Researcher: The target, a beta/gamma crystallin 'Greek key' domain-containing protein from Clupeocephala, ends in a phenylalanine, an aromatic ring beside the chain's terminal carboxylate. Its sequence is: MICLAEQLNVKHINLAHHPHNAQYTSNAGMKLSQNMDRMGKHTGSFRIRLYERPDFQGQTMECSDDCPSLFERFRQREVHSCNVLDGAWIFFEQPNFRGRQYLLERGEYRCFTDWNAMHPTVGSIRRIQDF

The starting design is a 91-residue minibinder: SEASRIRTRILKNKENLDAIGEALKKELGIDIKIQPPETSDDPDEKEIGYVVKLTNPEGNIRKALITLPKPKSLDDLREMLLEAIREVLAQ

Predicted structure:
Amino acid sequence: MICLAEQLNVKHINLAHHPHNAQYTSNAGMKLSQNMDRMGKHTGSFRIRLYERPDFQGQTMECSDDCPSLFERFRQREVHSCNVLDGAWIFFEQPNFRGRQYLLERGEYRCFTDWNAMHPTVGSIRRIQDF
Amino acid sequence: SEASRIRTRILKNKENLDAIGEALKKELGIDIKIQPPETSDDPDEKEIGYVVKLTNPEGNIRKALITLPKPKSLDDLREMLLEAIREVLAQ
Repeated sequence: MICLAEQLNVKHINLAHHPHNAQYTSNAGMKLSQNMDRMGKHTGSFRIRLYERPDFQGQTMECSDDCPSLFERFRQREVHSCNVLDGAWIFFEQPNFRGRQYLLERGEYRCFTDWNAMHPTVGSIRRIQDF
Repeated sequence: SEASRIRTRILKNKENLDAIGEALKKELGIDIKIQPPETSDDPDEKEIGYVVKLTNPEGNIRKALITLPKPKSLDDLREMLLEAIREVLAQ
């Protein structure tokens, strides 16, 4: 039996998590987080702050709305940490909202494994509307 | 292919997802809302991510991103979501 990749039912579950420290690690290597959004409140000029390096270090990238290309806007292809100040966000590995997706709720993410990614690659981000 | 694009459109259609949410609600006894994924005609799309909102009878809300291999049909999608949501609820 040579290649078993076709047996994998690839399913990723990213729970939105509360804005406290939302980091978990499961035995399956999946990090799950849950966020209860009872108060939309942040009224500042940006709703998410992305960082070039882990632990909120290096160059910053600030967004209030969707960004279809982090490279075109910020000349960055990677996000190593971030602070989600308002709303929930989907990170996409590719520009134009394509590729593997990760859900982030309000809170701090000190490195990319905190949103269950195996690589720091982020091509686009999109804010999801509360529903 | 054109057939693949049509299937993707059906799998992201709000009315279809609302119907699946109602069917899952009846089976699981919780309120389930499924946000339509942003539309994309990406021919290389192999997975679709669905953001779901689960509300228990006490009013507690949980949101999850459930990323699935592209379902073959609406019935396939419903079965995949049922299994994924059971896993969420078991946590």

Modeller: That residue is the target's Phe131, and the binder's Lys33, Gln35, Val51 and Lys53 gather around it. Every structure and binding outcome here is computed, not measured. Edits are always in the binder, and the parent is the best design so far.

Researcher: Take Ile34 to Tyr, Glu38 to Asn and Thr67 to Val. Ile34 has no stable contact, Glu38 forms a salt bridge with target Arg126, and Thr67 pairs backbones with target His12. Gain or loss?

Modeller: A large predicted gain, making this the parent. The pose shifts: Asn38 hydrogen-bonds to the target's Phe97 backbone, Val67 pairs with target Lys11 and His12, and Tyr34 grazes Phe131. Binder Pro37 now meets target Phe92 and Arg126. A better-seated loop may help, but no edit can be credited alone.

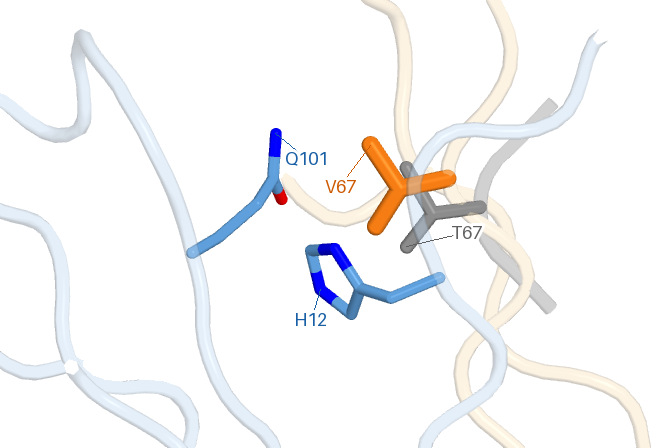
Thr67 to Val near target His12 and Gln101, with the old side chain gray, the new one orange and target residues blue. Dashes in these pictures mark polar contacts in a single prediction; the discussion ignores those that don't recur across predictions.

Researcher: How would Gly49 to Pro with Leu65 to Ile fare? Gly49 brushes target Gln101. Leu65, in the third strand, pairs backbones with target Asn14 and rests on Gln101, Tyr102 and Leu103.

Modeller: Likely far worse than the parent, with no reliable pose. Proline removes a backbone hydrogen-bond donor from the second strand, and isoleucine branches closer to the backbone than leucine. Either could spoil the fit.

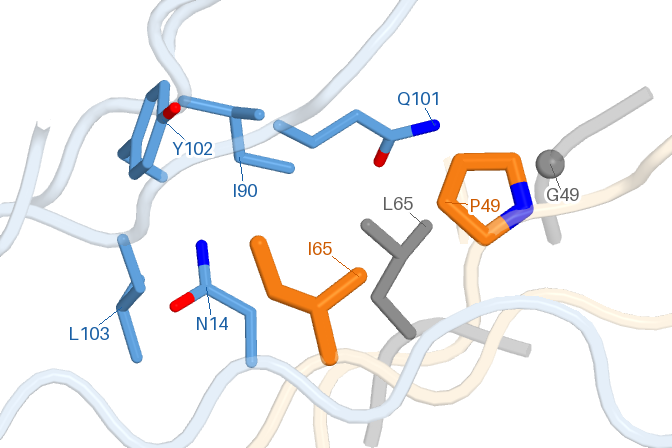
Leu65 to Ile and Gly49 to Pro, with target Asn14, Gln101, Tyr102 and Leu103.

Researcher: Loop residue Asp42 forms a salt bridge with target Arg98. Would Asp42 to Arg mature affinity?

Modeller: No, predicted affinity erodes sharply, and the binder cannot be placed confidently. The likely cause is that an attractive pair becomes two positive charges.

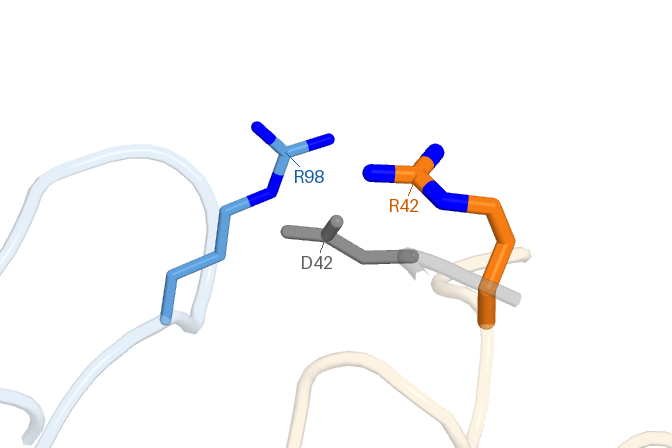
Asp42 to Arg, laid onto the parent's pose, with target Arg98.

Researcher: What happens with Lys63 to Leu and Glu83 to Asp? Lys63 lightly touches target Leu15, Leu103 and Glu105, while Glu83, in the third helix, lies against target Leu8.

Modeller: Predicted binding improves greatly, and both edits carry forward. Leu63 skims target Leu32, Ala88, Leu103 and Glu105, and Asp83 has no lasting contact. The pose shifts, losing backbone bonds to target Asn14 and Lys11. Leucine may suit those largely nonpolar neighbours, though such light contacts hardly explain the gain.

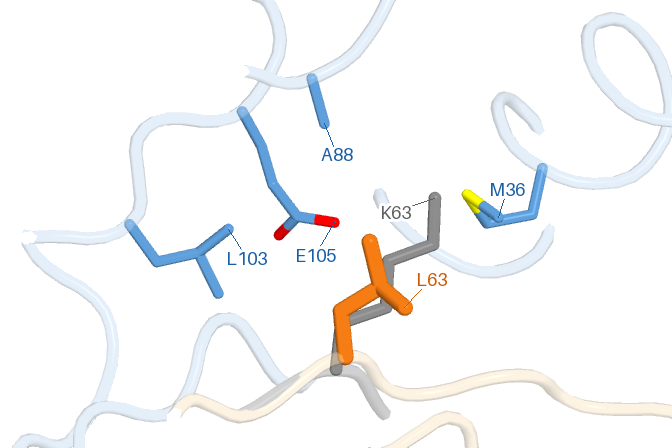
Lys63 to Leu, with the parent laid onto the new pose, near target Ala88, Leu103 and Glu105.

Researcher: In the third strand, Ala64 just reaches target Leu103, and Leu68 makes no regular contact. Does Ala64 to Leu with Leu68 to Asn enhance binding?

Modeller: No, it greatly reduces predicted binding and leaves the pose uncertain. Added bulk at 64 may crowd the strand, or asparagine at 68 may weaken the binder's own packing.

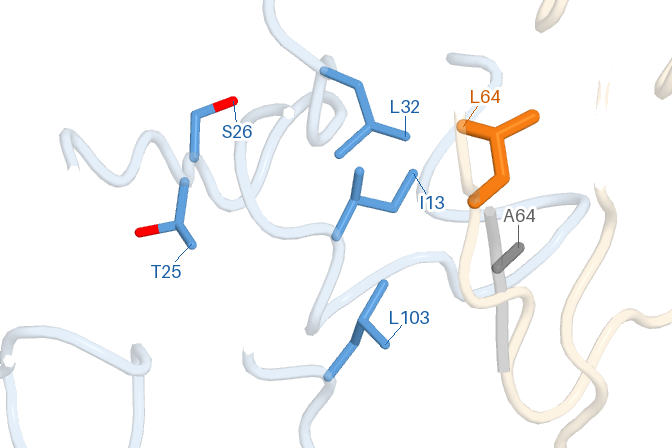
Ala64 to Leu, with target Ile13, Leu32 and Leu103.

Researcher: Lys53, in the second strand, lies against target Phe131 and hydrogen-bonds to its backbone. Your verdict on Lys53 to Glu?

Modeller: Much looser, by prediction. Glu53 still touches Phe131, but the hydrogen bond goes. The pose shifts, and binder Pro37 and Asn38 lose their hold on target Ile90, Arg126 and Phe97. The target's terminal carboxylate probably repels an acid here.

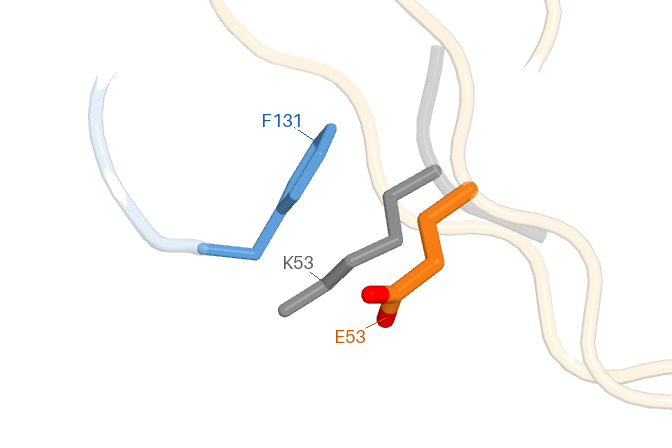
Lys53 to Glu beside target Phe131.

Researcher: Tyr34, in the first strand, only grazes target Phe131. Is Tyr34 to Ile, restoring the starting residue, a gain or a loss?

Modeller: A predicted gain, giving a new parent. Ile34 touches Phe131 just as lightly, so contacts offer no explanation; isoleucine may simply support the strand better. This suggests the earlier three-edit gain owed more to Asn38, Val67 or both.

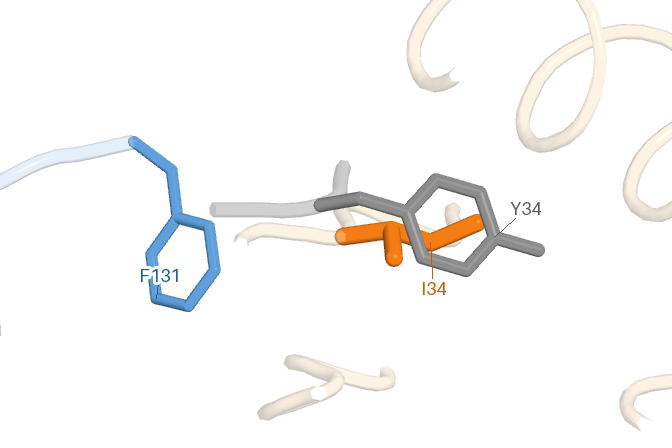
Tyr34 to Ile beside target Phe131.

Researcher: How would Ile34 to Phe, Pro69 to Leu and Ala84 to Arg fare? Ile34 brushes target Phe131, Pro69 sits on target Asn9, and Ala84 on target Ile13.

Modeller: Likely far worse than the parent. None of the new residues holds a contact, and the shifted pose loosens binder Pro37 and Asn38. Larger side chains may not fit where proline and alanine sit closely, but the blame cannot be divided.

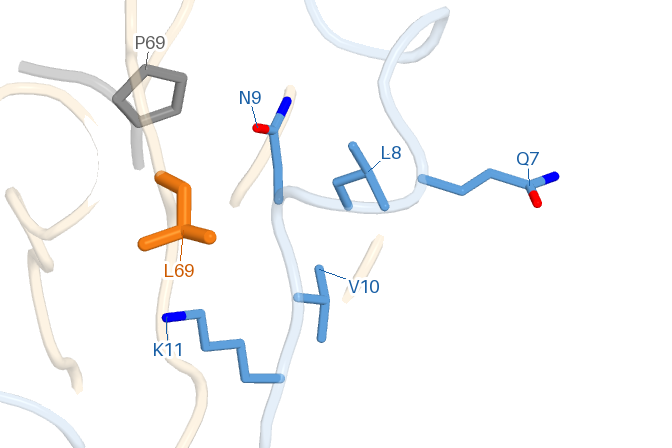
Pro69 to Leu, with target Leu8, Asn9 and Val10.

Researcher: Gln35 touches target Phe131 and hydrogen-bonds to the Gln129 backbone. Leu65 again pairs with target Asn14 and covers Ile90 and Gln101 through Leu103. Val88 meets target Leu15. Would Gln35 to Leu, Leu65 to His and Val88 to Ala mature affinity?

Modeller: No, predicted affinity falls steeply, with no trustworthy pose. Each edit plausibly costs something: a hydrogen bond at 35, nonpolar character at 65 and reach at 88.

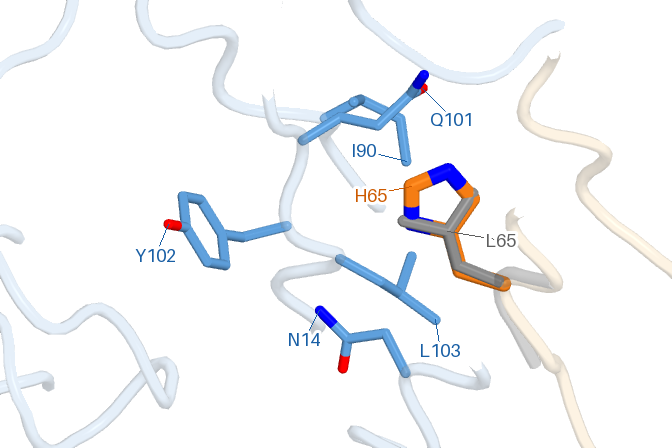
Leu65 to His, laid onto the parent's pose, with target Ile90, Gln101, Tyr102 and Leu103.

Researcher: Loop residue Thr39 skims target Arg126, and Ile66 has no consistent contact. What happens with Thr39 to Gln and Ile66 to Gln?

Modeller: Modelled binding gets much weaker. The binder adopts a different pose, with Gln39 on target Phe92 and Gln66 on target Arg100. These contacts apparently cannot make up for the original arrangement, which Ile66 may support from within the binder.

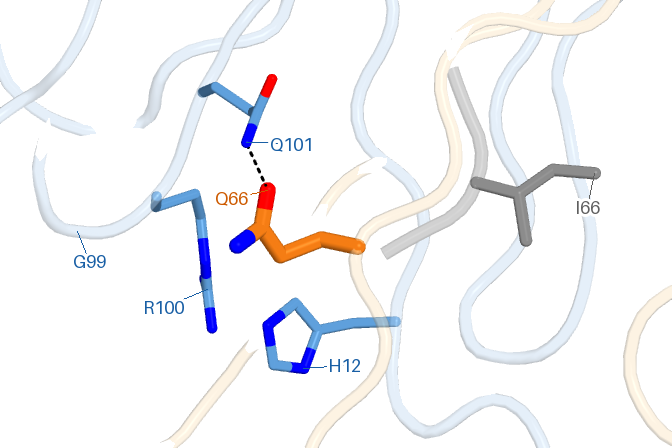
Ile66 to Gln, with the parent laid onto the new pose, near target His12, Arg100 and Gln101.

Researcher: Does Gln35 to Ser, Val51 to Glu and Leu65 to Gln enhance binding? Gln35 bonds to target Gln129, Val51 nestles against target Ile90, Ile128 and Phe131, and Leu65 shares Ile90 and covers Leu103.

Modeller: No, predicted binding drops heavily and no dependable pose emerges. Burying a charge and an amide against that hydrophobic surface is probably costly, and serine may be too short for Gln35's bond.

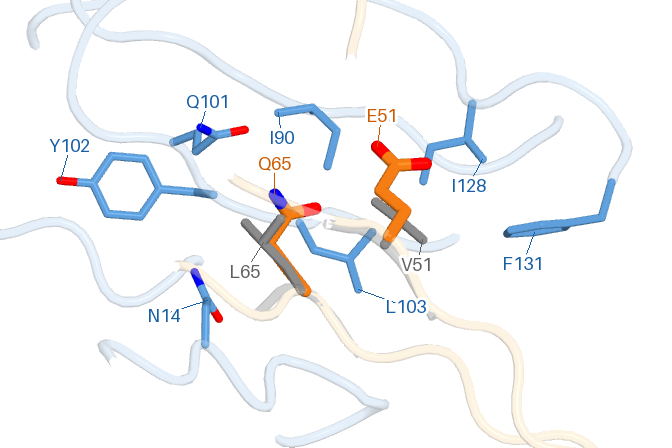
Leu65 to Gln and Val51 to Glu, laid onto the parent's pose, with target Ile90, Leu103, Ile128 and Phe131.

Researcher: Your verdict on Val51 to Ile, Leu65 to Tyr and Gln91 to Val? Val51 and Leu65 occupy that same surface, and Gln91 leans on target Leu15.

Modeller: Much looser in the prediction. As the pose shifts, Ile51 loses target Ile90 and Val91 leaves Leu15. Tyr65 hydrogen-bonds to target Gln101, but its backbone pairs with Lys11 instead of Asn14. Extra bulk may push the strand out of register.

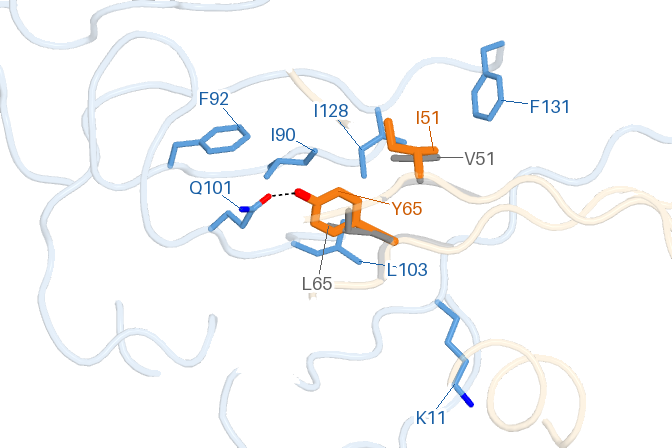
Leu65 to Tyr and Val51 to Ile, with the parent laid onto the new pose, near target Lys11, Ile90, Gln101 and Phe131.

Researcher: Next come Gln35 to Lys, Arg62 to Lys and Val67 to Thr. Gln35 holds target Gln129 and Phe131, Arg62 has no stable partner, and Val67 brushes target Gln101. Gain or loss?

Modeller: A predicted loss. Lys35 keeps Gln35's contacts, Lys62 stays free, and Thr67 grazes target His12 and Ile13. The pose shifts and binder Leu65 slips off target Ile90, which may account for it, though the responsible edit is unclear.

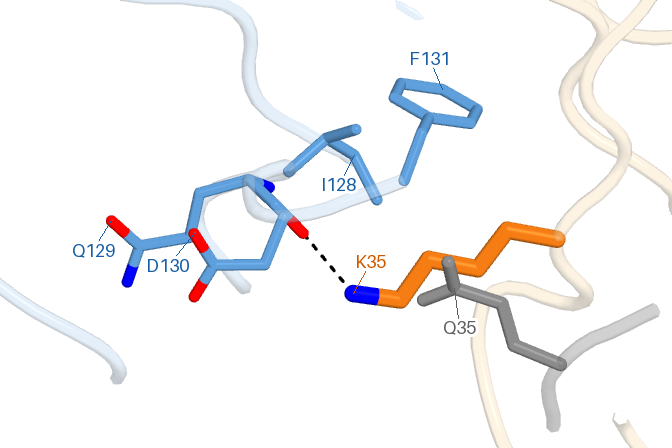
Gln35 to Lys, with target Gln129, Asp130 and Phe131.

Researcher: How would Asp42 to Glu with Leu65 to Arg fare? Asp42 pairs with target Arg98, and Leu65 lies on target Ile90 and Leu103.

Modeller: Likely far worse than the parent, without a credible pose. Glutamate preserves the charge, so arginine on a hydrophobic patch is the stronger suspect, although neither edit appears alone.

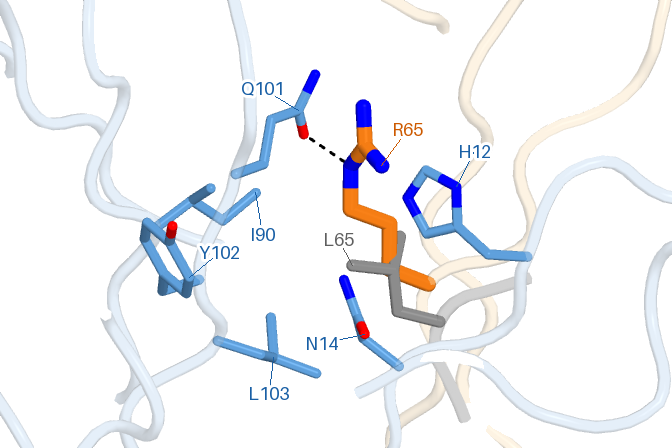
Leu65 to Arg, with target Asn14, Ile90, Gln101 and Leu103.

Researcher: Lys33 touches target Phe131, Leu63 now rests on target Glu105 and Phe131, and Pro69 on target Asn9. Would Lys33 to Arg, Leu63 to Val and Pro69 to Leu mature affinity?

Modeller: No, computed affinity erodes badly and the placement is unreliable. Valine may fall short of Leu63's partners. Leu69 also features in an earlier losing variant, but is never isolated.

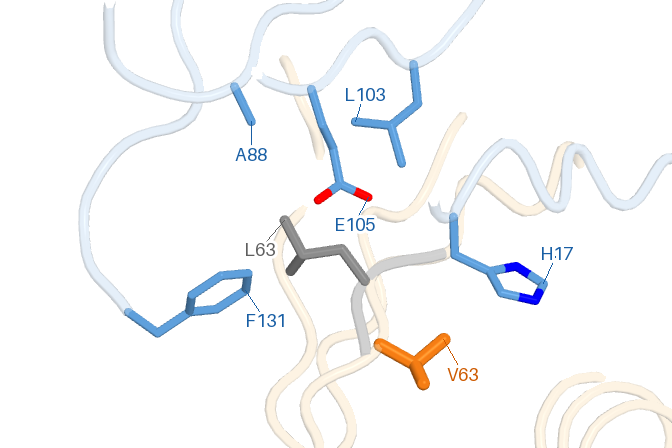
Leu63 to Val, laid onto the parent's pose, with target Leu103, Glu105 and Phe131.

Researcher: What happens with Gln35 to Glu and Arg62 to Ala? Gln35 bonds to the target's Gln129 backbone, while Arg62 holds nothing steadily.

Modeller: Predicted binding gets much weaker. In a different pose, Glu35 keeps Phe131 and forms a salt bridge with target Arg126, while Ala62 skims target Leu8 and Met36. A charged glutamate cannot donate glutamine's hydrogen bond, which may matter more than the new bridge.

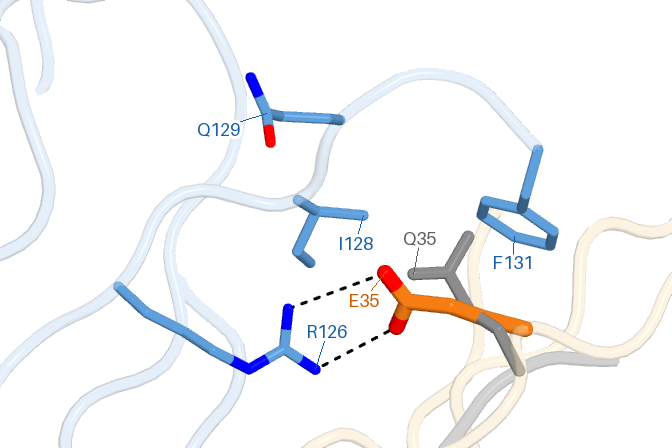
Gln35 to Glu, with the parent laid onto the new pose, near target Arg126, Gln129 and Phe131.

Researcher: Lys33 lies along target Phe131, and Leu65 on target Ile90 and Leu103. Does Lys33 to Met with Leu65 to Glu enhance binding?

Modeller: No, expected binding is greatly reduced, and no pose is convincing. Glutamate would probably shed water without finding a compensating charge. Methionine also removes a positive charge near the target's acidic end.

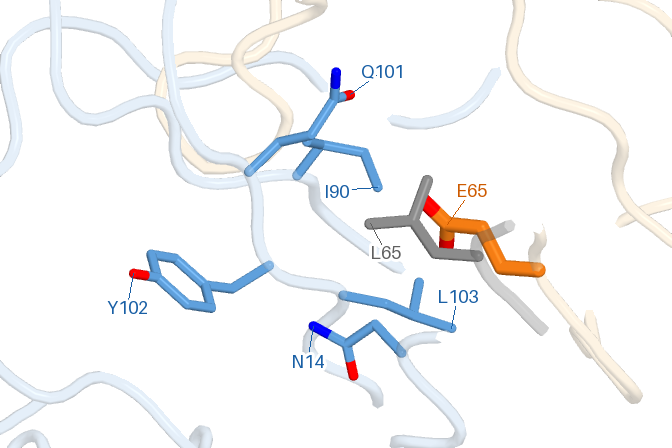
Leu65 to Glu, with target Ile90, Gln101, Tyr102 and Leu103.

Researcher: Your verdict on Gln35 to Arg with Leu68 to Ala? Gln35 contacts target Gln129 and Phe131, and Leu68 has no fixed partner.

Modeller: Much looser, as modelled. Arg35 keeps Phe131 but sits near target Arg126, and Ala68 brushes target Asn9. The pose shifts, pairing binder Glu47 with target Lys11 but pulling binder Pro37 off Ile90 and Arg126. Repulsion between the arginines may contribute, as may lost packing at 68.

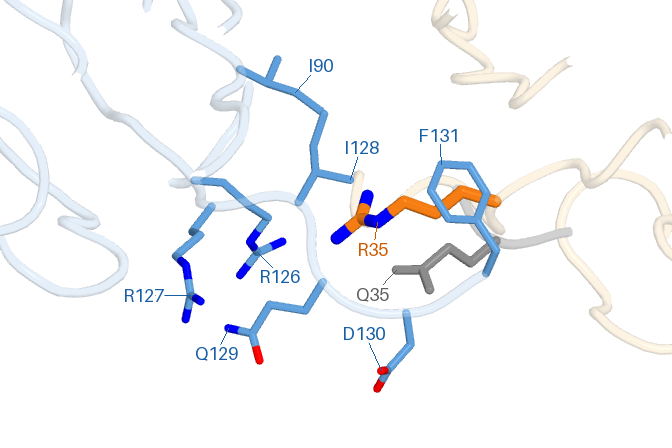
Gln35 to Arg, with target Arg126, Gln129 and Phe131.

Researcher: Thr39 makes only slight contact with target Arg126. Is Thr39 to Asp a gain or a loss?

Modeller: A large predicted loss. Asp39 finds no steady partner. In the shifted pose, binder Lys53 regains its bond to Phe131 and Asn38 touches Arg126, but Pro37's contacts and Asn38's bond to target Phe97 disappear. Threonine may help shape this loop.

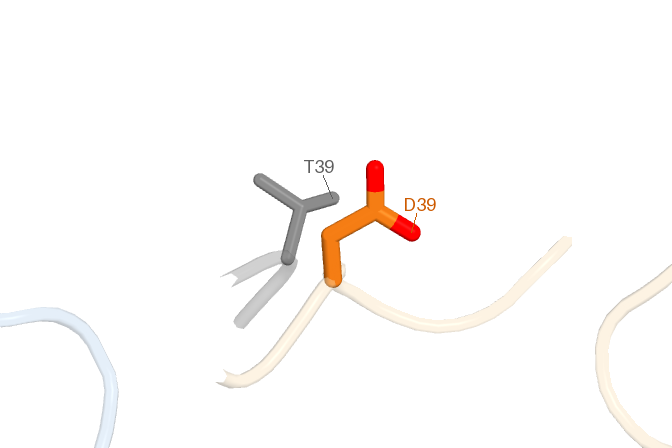
Thr39 to Asp, with no target residue close enough to be drawn.

Researcher: Which design is best overall?

Modeller: The one carrying Glu38 to Asn, Lys63 to Leu, Thr67 to Val and Glu83 to Asp, with Ile34 restored. It is predicted to bind far better than the start, through a confidently modelled interface: SEASRIRTRILKNKENLDAIGEALKKELGIDIKIQPPNTSDDPDEKEIGYVVKLTNPEGNIRLALIVLPKPKSLDDLREMLLDAIREVLAQ

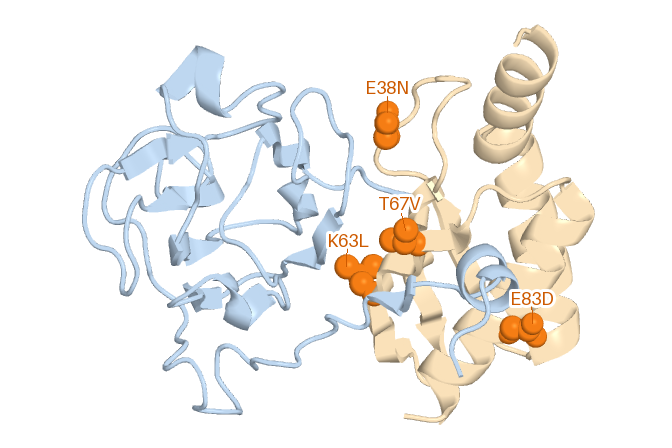
The final complex, with the target pale blue, the binder pale orange and side chains that differ from the start as orange spheres.

Researcher: What does this target want from a binder?

Modeller: The predictions favor compact hydrophobic side chains at the centre: Val51 and Leu65 over target Ile90, Leu103 and Ile128, with Leu65's backbone paired to target Asn14. Around target Phe131 they favor Leu63, Lys33, Lys53 and a neutral hydrogen-bond donor, Gln35. In the binder's loop, Pro37 and Asn38 hold the target's Arg126 and Phe97 backbones, Thr39 seems to support them, and Asp42 supplies an acid for target Arg98. Binder Pro69, Ala84 and Val88 cover target Asn9, Ile13 and Leu15.

Single edits argue against a positive charge at 42, an acid at 39 or 53, and tyrosine at 34. Combined edits suggest, less certainly, avoiding charge or bulk at 51 and 65, replacing Gln35, or disturbing Ile66 and Leu68, which may support the binder's fold.